Substitutions in an antibody Fv modelled against a bacterial glutaredoxin

The starting design was an antibody Fv that sat with its heavy chain over a tryptophan-bearing loop of a bacterial glutaredoxin and its light chain against neighbouring helices. All structures were computed, and every verdict on binding came from a prediction about the interface, not from measurement.

Target sequence: MINNNSAIIVYSTSWCGPCASAKRLLKEKGFSFDEVDIEENGMTREDLYEKTGGRTVPQIVVDGKTIGGYNNLLELESDGMLIV

Starting design: VH: DVQLQESGPSLVKPSQTLSLTCSVTGDSISRGEWSWIRKFPGNRLEYMGYVDSFGLIFYNPSLKSRISITRDTSKNQYYLDLNSVTTEDTATYYCANEYKGYWGQGTLVTVSA VL: DIVLTQSPATLSVTPGNSVSLSCRASQSIFKDLHWYQQKSHESPRLLIKYATELESGIPSRFRGRGRGTRFRLSINSVETEDFGMYFCQQSLTEPLTFGGGTKLEIK

Co-folded model of the target and the binder:
């Protein structure tokens, strides 16, 4: 269950299609989130892995726990788990 | 302004390697995703693969054993090699950054004996 | 691979009339569907991104709608410059795939 009190961080790049889609879904549902552009922040794939457990973008972190990428967010939405 | 321009041979013989260059001006290929896409004579479009800012490469599984995408950031160019071509590889080849809406003019490559 | 089925294959229209083009996905792709126009001897031109978002510089007579598996591109009051091929493209899952196209031609 993800709600308006959840602290959401999206690790992304400006050119990533699934990143753009994940942000659109979160905005459509009315969630606030922070973005970390890994390219602009000079993060390596290893840095991303250490922070999130994943080596690709997007990585969506909710209250410090990684839920995965865009497909994982879509599954949560389809299961009614994104509650504003 | 960002411009992409394909270059290479217009005719390749069967079993040879098709080699193309995409020259990019107005943006750096060290950022973003840079793709190869082809259009067959019947108007079917096929996404071939890309190289990204980390040097990560994706190949369409249908081409994986035959395709190679590389880049030279010092020349701001990226490349397509397609091995063991047949007449079915005859197509117009585009380089693109489709997320930003940038496409090259396209180059027709004919595979014929 | 996600298959995109476009219909009709060919659509004949008199300039000034309106048309609607269909794209159906073999599985749900949310709004990860984009529309391109390609005229003869030209590169594809992005018209609509993410099902509904009009690309900068594209005339407002173009409109996209849809979500999930069914998408449409509408052109109100078709102009002579609009004739050509129209493709949908999904970006949910690699490999990215295109529909087979709809040819818009003068009646």
């Amino acid at each position: 269950m993800i709600n308006n009190n959840s602290a959401i961080i999206v690790y992304s790049t400006s050119w990533c299609g699934p990143c753009a889609s994940a942000k659109r879904l979160l905005k459509e549902k009315g969630f606030s989130f922070d973005e970390v552009d890994i390219e602009e922040n000079g993060m390596t794939r290893e840095d991303l892995y250490e922070k999130t457990g994943g080596r690709t973008v997007p990585q969506i972190v909710v209250d410090g726990k990684t839920i995965g990428g865009y497909n994982n967010l879509l599954e949560l939405e389809s299961d009614g788990m994104l509650i504003v | 302004d960002v411009q992409l321009q394909e270059s290479g041979p217009s005719l390749v013989k069967p079993s040879q390697t098709l080699s193309l260059t995409c020259s990019v001006t107005g943006d750096s290929i060290s950022r973003g995703e840079w793709s190869w896409i082809r259009k067959f004579p019947g108007n079917r479009l096929e996404y071939m693969g890309y190289v990204d800012s980390f040097g990560l490469i994706f190949y369409n599984p249908s081409l994986k054993s035959r395709i190679s995408i590389t880049r030279d950031t010092s020349k701001n160019q990226y490349y397509l090699d397609l091995n063991s071509v047949t007449t079915e590889d005859t197509a117009t080849y585009y380089c693109a950054n489709e997320y930003k809406g940038y496409w090259g003019q396209g180059t027709l490559v004919t595979v014929s004996a | 691979d996600i298959v995109l089925t476009q219909s009709p294959a060919t659509l004949s229209v008199t300039p000034g009339n309106s048309v609607s083009l269909s794209c159906r996905a073999s599985q749900s792709i949310f709004k990860d569907l984009h529309w391109y126009q390609q005229k003869s001897h030209e590169s594809p031109r992005l018209l609509i991104k993410y099902a509904t978002e009009l690309e900068s510089g594209i005339p407002s007579r173009f409109r996209g709608r849809g979500r999930g598996t069914r998408f449409r591109l509408s052109i109100n009051s078709v102009e002579t410059e609009d004739f050509g091929m129209y493709f949908c493209q999904q970006s949910l899952t690699e490999p990215l795939t295109f529909g087979g196209g709809t040819k818009l031609e003068i009646k």

Binder residues carry the prefix H: (heavy) or L: (light) and are numbered sequentially along each chain; unprefixed residues belong to the target. H:E33, H:S53 and H:F54 gathered around W15, and H:S53 also hydrogen-bonded to E39. H:F54 and H:L56 lay against R45, and H:Y99 against G17. In the light chain, L:F30 rested on L25, E28 and L74, L:D32 hydrogen-bonded to S21 and Y70, and L:L92 leaned on Y70. L:Y50 covered A20 and R24, while salt bridges joined L:E53 to R24 and L:R67 to E28 and E77. Each variant was made from, and compared with, the best design so far, called the working design.

(1) With H:L56D and H:Y99R, the modelled interface improved. In CDR-H2, a leucine that had merely rested against R45 became an aspartate that formed a salt bridge with it. In CDR-H3, the contact at H:99 moved from G17 to W15. Pairing the charge of R45 was a plausible source of the gain, although neither substitution was tried alone. Both entered the working design.

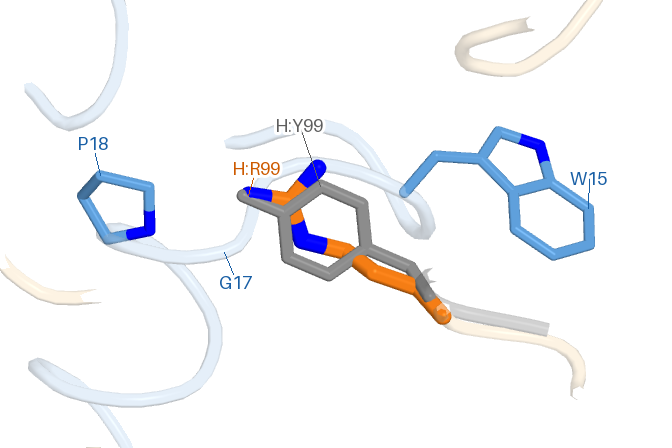
H:Y99R beside target W15, G17 and P18, with the old side chain in gray, the new one in orange and target residues in blue. These views use one predicted model apiece and draw its polar contacts as dashes; some don't hold up in repeat predictions, and the text doesn't count them.

(2) H:E33M, in CDR-H1, improved the modelled interface and was carried forward. The glutamate had only grazed W15, whereas methionine settled against it, and a flexible nonpolar side chain probably suited the indole ring better than a carboxylate. Elsewhere, hydrogen bonds appeared between the H:G32 backbone and E39 and between H:R99 and the W15 backbone. L:F30 gained S21 but lost L74, and L:D32 let go of Y70.

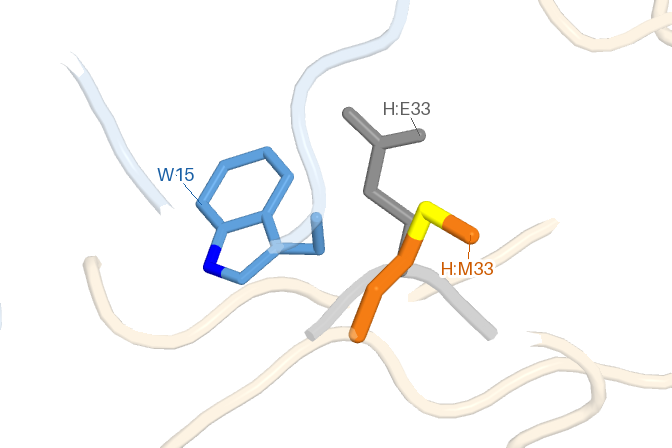
H:E33M next to target W15.

(3) The combination of L:F30L, L:K31F, L:Y50R and L:S91D caused a large deterioration of the modelled interface, and none was kept. L:F30 had spread over S21, R24, L25 and E28, but leucine reached only Y70. L:F31 took up S21 and R24, where the lysine had just brushed E28. L:R50 retained A20 and made a backbone hydrogen bond with R24, at the price of bringing positive charges together. L:D91, like the serine, scarcely met the target near G17. Lost aromatic coverage or unpaired charge could each have contributed.

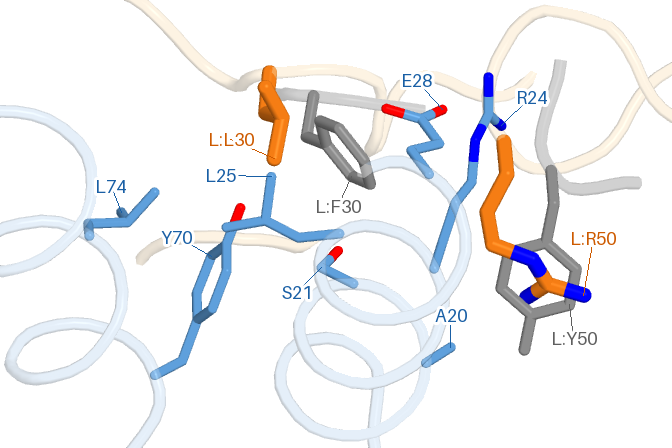
L:F30L and L:Y50R among target A20, S21, R24, L25, E28, Y70 and L74.

(4) After H:D52N and L:F30L, the modelled interface deteriorated sharply, and the pair was discarded. No reliable binding arrangement was predicted, so only the old contacts could be read. In the working design, H:D52 of CDR-H2 lay against W15 and formed a salt bridge with R45, which neutral asparagine could not reproduce. Leucine again removed the ring at L:30. The two effects could not be separated.

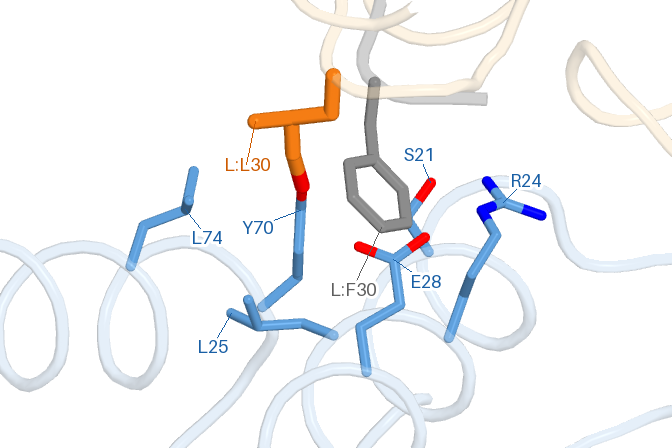
L:F30L with target S21, R24, L25, E28, Y70 and L74.

(5) L:F30Y alone made the modelled interface deteriorate, so phenylalanine stayed. The CDR-L1 tyrosine kept S21 and L25, reached Y70, and hydrogen-bonded to E28 and the L25 backbone, but no longer lay against R24. These contacts did not readily explain the decline. Hydrogen bonds at a protein surface replace bonds to water, and need not bring a net gain.

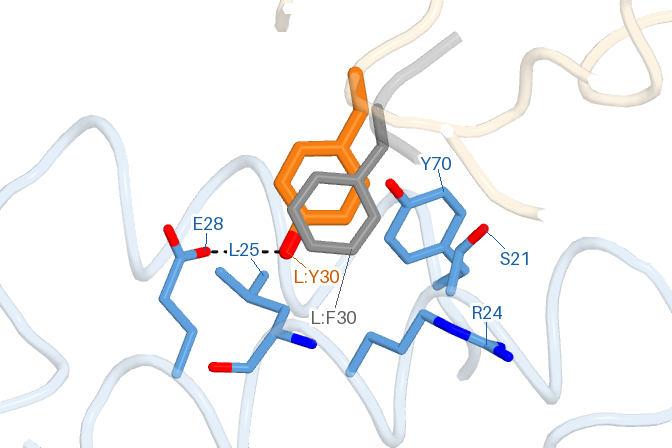
L:F30Y near target S21, R24, L25, E28 and Y70.

(6) When H:G32D accompanied L:F30Y, the modelled interface deteriorated greatly, and neither was adopted. The tyrosine again bonded to E28 and the L25 backbone. H:D32 touched W15, but the backbone hydrogen bond that glycine had made to E39 was gone. H:F54 lost W15 and L:L92 lost P18, although L:D32 regained its bond to Y70. The decline exceeded that with tyrosine alone, suggesting that an acidic side chain at H:32 fitted poorly between W15 and the likewise acidic E39.

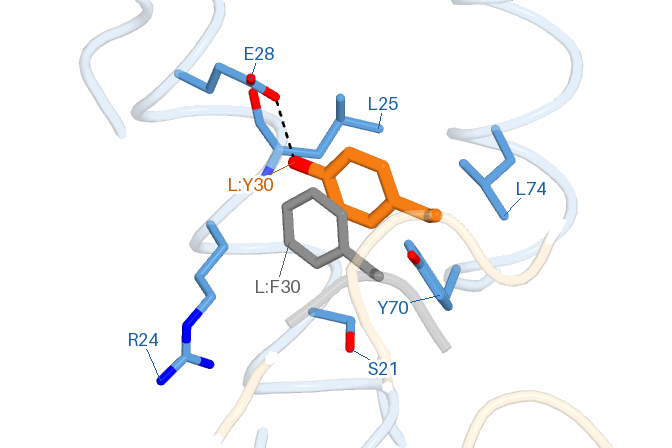
L:F30Y with target S21, R24, L25, E28, Y70 and L74.

(7) H:G32I with H:R99M produced a severe deterioration of the modelled interface and was set aside. The complex could not be modelled with confidence. Methionine lacked the polar groups of the arginine that had bonded to the W15 backbone, and branched isoleucine may have crowded the place where the H:G32 backbone met E39. Either might have been responsible.

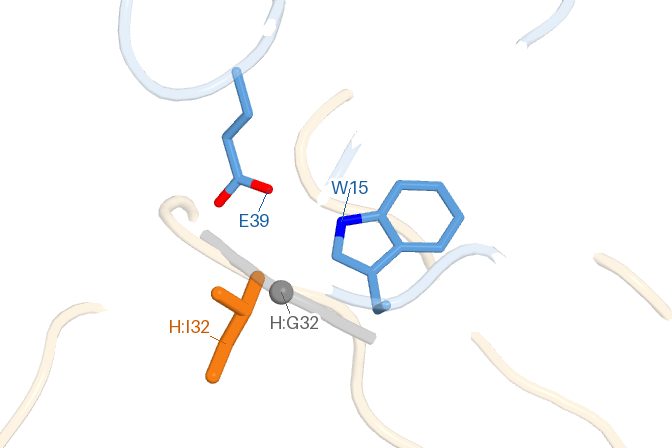
H:G32I, overlaid on the earlier design's pose, near target W15 and E39.

(8) With H:G55D, H:I57T, H:R99S and L:F30Y together, the modelled interface improved, and this variant became the working design. H:55 and H:57, in CDR-H2, had no persistent target contact before or after. H:S99 sat against W15 in place of the arginine's hydrogen bond. L:Y30 now rested on L74, away from the stretch between S21 and E28. In addition, H:R31 formed a salt bridge with E39 and L:D32 recovered Y70, while L:L92 lost P18. Since the tyrosine had been unfavourable alone, the gain presumably depended on the heavy-chain substitutions, perhaps through a small shift in how the Fv sat. No single one could be credited.

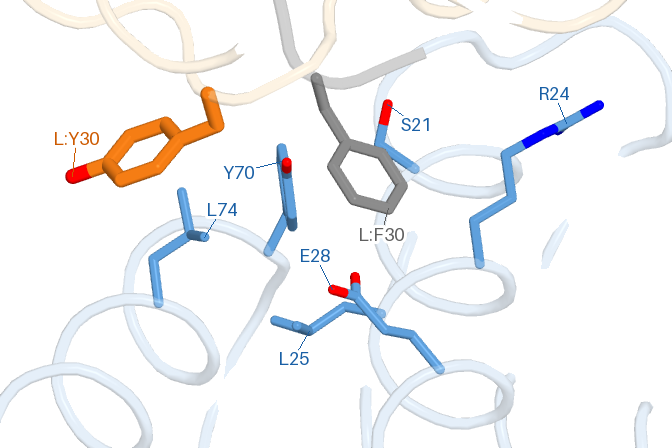
L:F30Y among target S21, R24, L25, E28, Y70 and L74.

(9) A large deterioration of the modelled interface followed H:G32K and H:S53R, which were dropped. The prediction gave no dependable placement of the Fv. Both original residues had hydrogen-bonded to E39, glycine through its backbone. Basic residues might seem natural partners for a glutamate, but these long side chains probably found too little room, and H:R31 already paired with that charge.

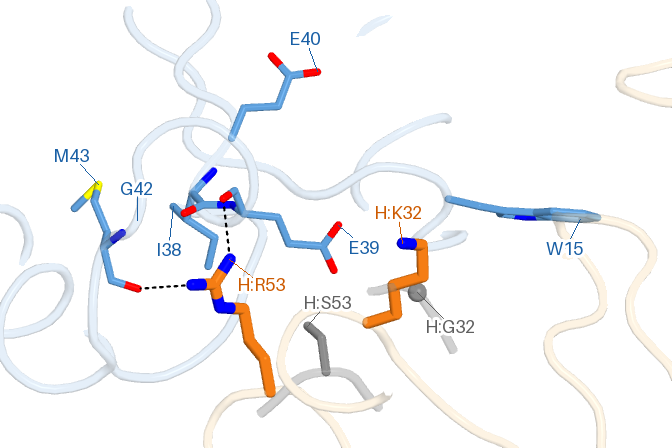
H:S53R and H:G32K near target W15, I38, E39, E40 and M43.

(10) For L:Y30I with L:D32M, the modelled interface deteriorated markedly, and the working design stood. The binding geometry was left uncertain. Isoleucine removed the ring that had lain on L74, and methionine could not replace the aspartate's hydrogen bonds to S21 and Y70. Those target hydroxyls probably needed a polar partner, though the substitution at L:32 was not isolated.

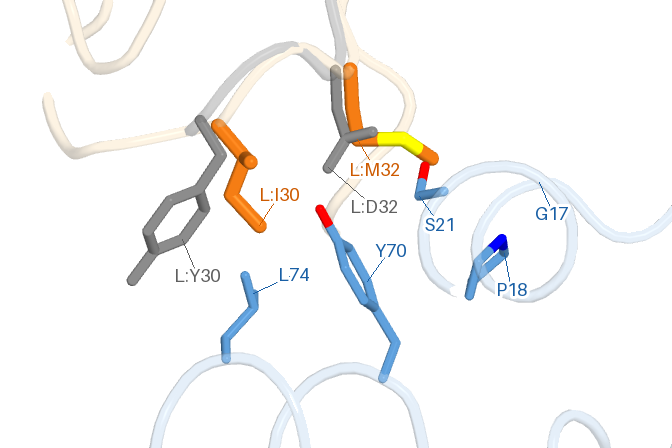
L:Y30I and L:D32M, overlaid on the earlier design's pose, with target G17, P18, S21, Y70 and L74.

(11) H:D52N, H:D56Q, L:Y50R and L:E53N together brought a steep deterioration of the modelled interface and were not retained. No credible complex emerged. The heavy-chain substitutions neutralised the aspartates paired with R45. In CDR-L2, the glutamate paired with R24 was also neutralised, and the tyrosine over A20 and R24 became a positive residue, close to the already positive L:K49. The result was consistent with both target arginines needing acidic partners, without showing which mattered more.

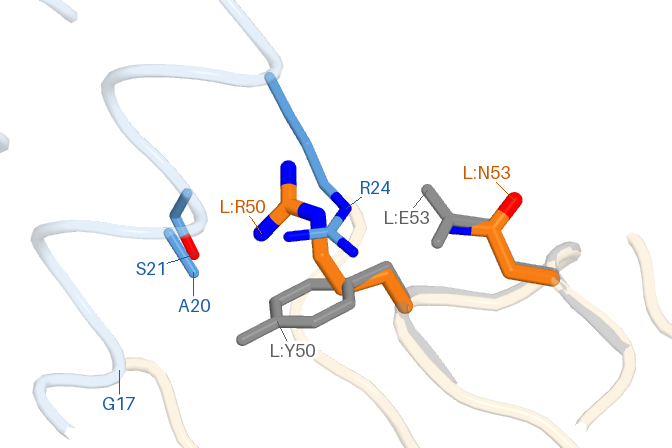
L:Y50R and L:E53N, overlaid on the earlier design's pose, beside target G17, A20, S21 and R24.

(12) With H:F54L as the only substitution, the modelled interface deteriorated heavily, and phenylalanine was kept. The CDR-H2 ring had spanned W15, I38 and R45, whereas leucine held only R45. In the light chain, L:E53 no longer lay against R24, and L:K49 was no longer near that like charge. Hydrophobicity alone was evidently insufficient at H:54, where the breadth of a flat ring seemed necessary to fill the site.

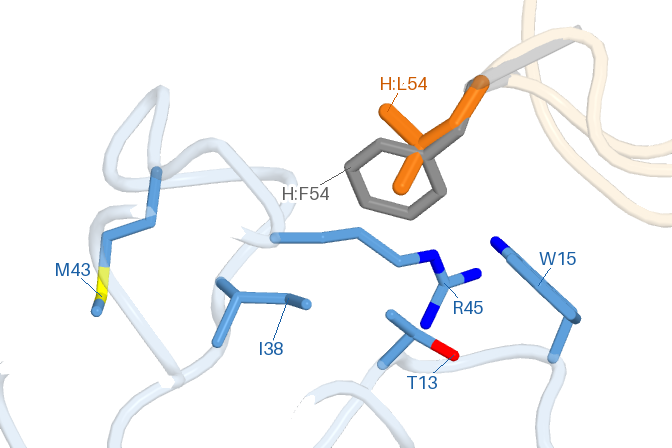
H:F54L among target T13, W15, I38, M43 and R45.

(13) The set H:G32K, H:M33I, H:D52A and H:S99R led to a major deterioration of the modelled interface and was rejected. The Fv could not be placed reliably. H:M33, H:D52 and H:S99 had all bordered W15, so much of its surround changed at once. Alanine also removed a salt bridge to R45, and lysine added bulk where the glycine backbone had met E39. Arginine at H:99 had been accommodated earlier, which made it a less likely cause.

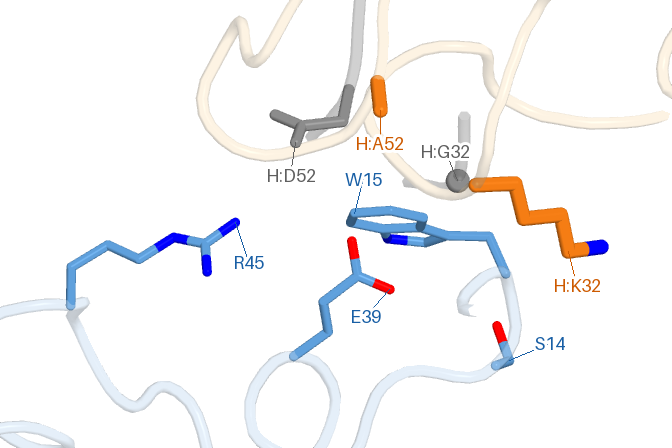
H:G32K and H:D52A near target S14, W15, E39 and R45.

(14) On introducing H:F54D and L:Y50D, the modelled interface deteriorated drastically, and both were abandoned. No trustworthy arrangement was obtained. Each aspartate replaced a ring beside a target arginine, so the charges looked complementary. However, the rings had also covered nonpolar surface, H:F54 on W15 and I38 and L:Y50 on A20, and R45 and R24 already had acidic partners. Extra charge probably could not make up for the lost coverage.

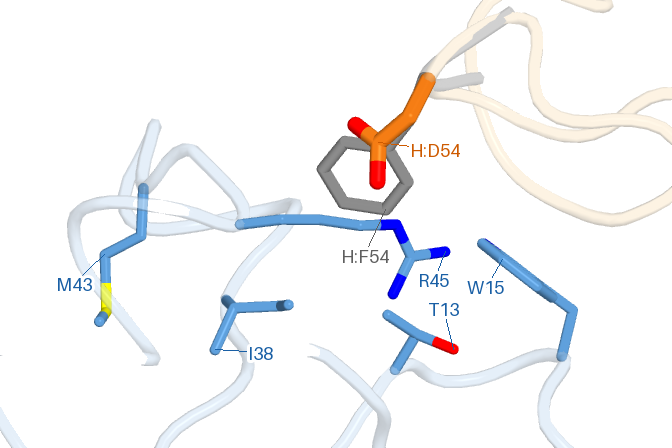
H:F54D, overlaid on the earlier design's pose, with target T13, W15, I38, M43 and R45.

(15) L:Y30S by itself gave a large deterioration of the modelled interface, so tyrosine remained. Serine lost L74 and made only glancing contact with Y70. L:E53 again stopped lying against R24, and L:K49 was no longer close to it. A hydroxyl without the ring did not suffice, and together with the leucine and isoleucine variants this suggested that L:30 needed aromatic bulk.

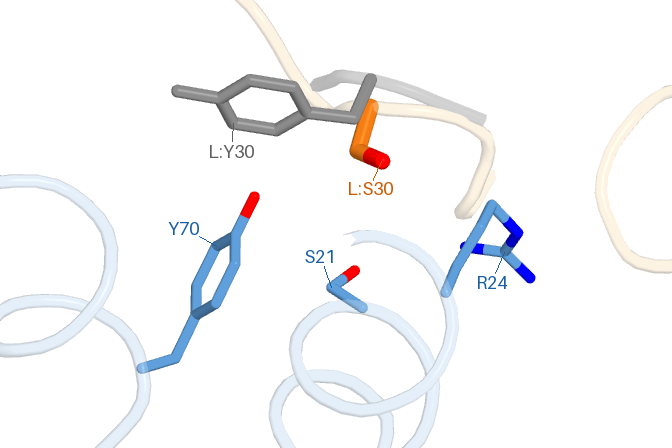
L:Y30S near target S21, R24 and Y70, with the old binder overlaid on the new pose.

(16) With H:I29V, H:E98N, H:S99G and L:I29V, the modelled interface deteriorated, and the set was not taken forward. Only H:99 had been in lasting contact with the target, and glycine there kept just a faint touch on W15. H:D56 gained a close contact with R45, which did not offset the decline. Thinner coverage of W15 was one possible cause, and altered support of the loops by the other substitutions was another.

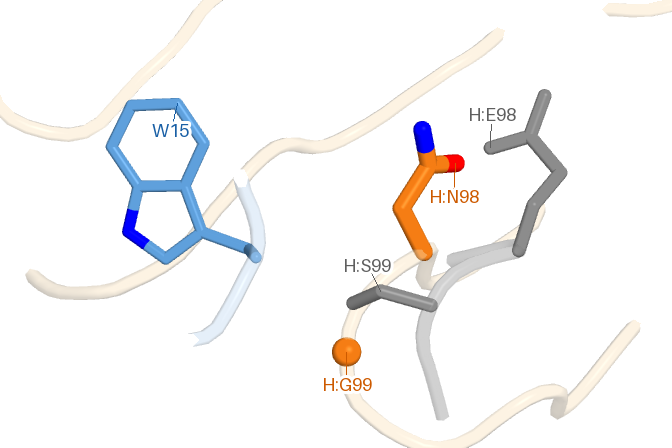
H:S99G and H:E98N beside target W15.

(17) H:S53K alone made the modelled interface deteriorate severely and was not kept. The prediction did not settle on a convincing complex. Serine had hydrogen-bonded to E39, and lysine, despite its complementary charge, was no replacement. As with arginine in variant 9, the likely explanation was too little space between W15 and E39 for a long side chain.

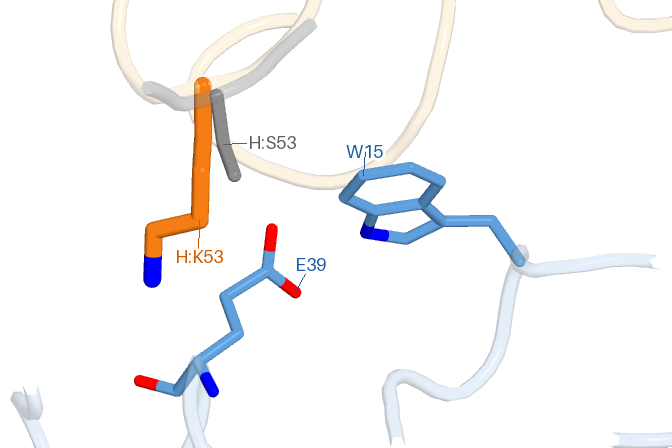
H:S53K, overlaid on the earlier design's pose, near target W15 and E39.

The best design overall was variant 8, which differed from the start by H:E33M, H:G55D, H:L56D, H:I57T, H:Y99S and L:F30Y. Its modelled interface was greatly improved over the starting one and was predicted with confidence.

Final design: VH: DVQLQESGPSLVKPSQTLSLTCSVTGDSISRGMWSWIRKFPGNRLEYMGYVDSFDDTFYNPSLKSRISITRDTSKNQYYLDLNSVTTEDTATYYCANESKGYWGQGTLVTVSA VL: DIVLTQSPATLSVTPGNSVSLSCRASQSIYKDLHWYQQKSHESPRLLIKYATELESGIPSRFRGRGRGTRFRLSINSVETEDFGMYFCQQSLTEPLTFGGGTKLEIK

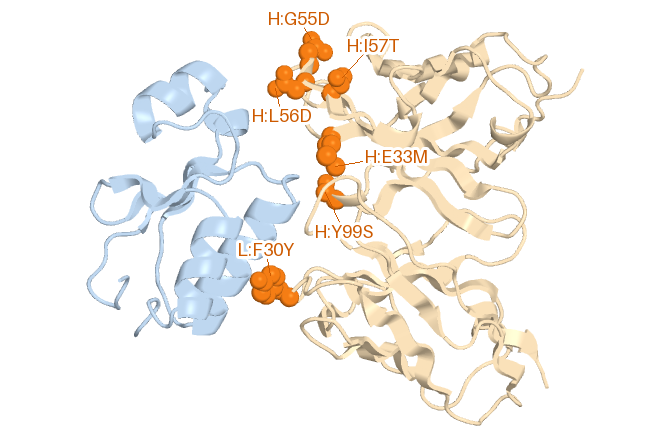
The final complex, with the target in pale blue, the binder in pale orange and side chains that differ from the start as orange spheres.

On this target, the predictions favoured a close surround for W15, with methionine at H:33 and phenylalanine at H:54, whose ring also reached I38 and R45. Beside E39 they favoured small hydrogen-bonding residues, H:G32 and H:S53, with H:R31 supplying the countercharge. On the helices they favoured an aromatic ring at L:30, the choice of phenylalanine or tyrosine depending on the rest of the design. Support for other positions came only from combined substitutions: aspartates at H:52 and H:56 for R45, L:Y50 and L:E53 for R24, and a polar L:D32 for S21 and Y70. The changes to avoid, by these predictions, were shrinking the aromatic residues, neutralising the acidic partners of the target arginines, and placing larger side chains at H:32 or H:53, even when their charge complemented E39.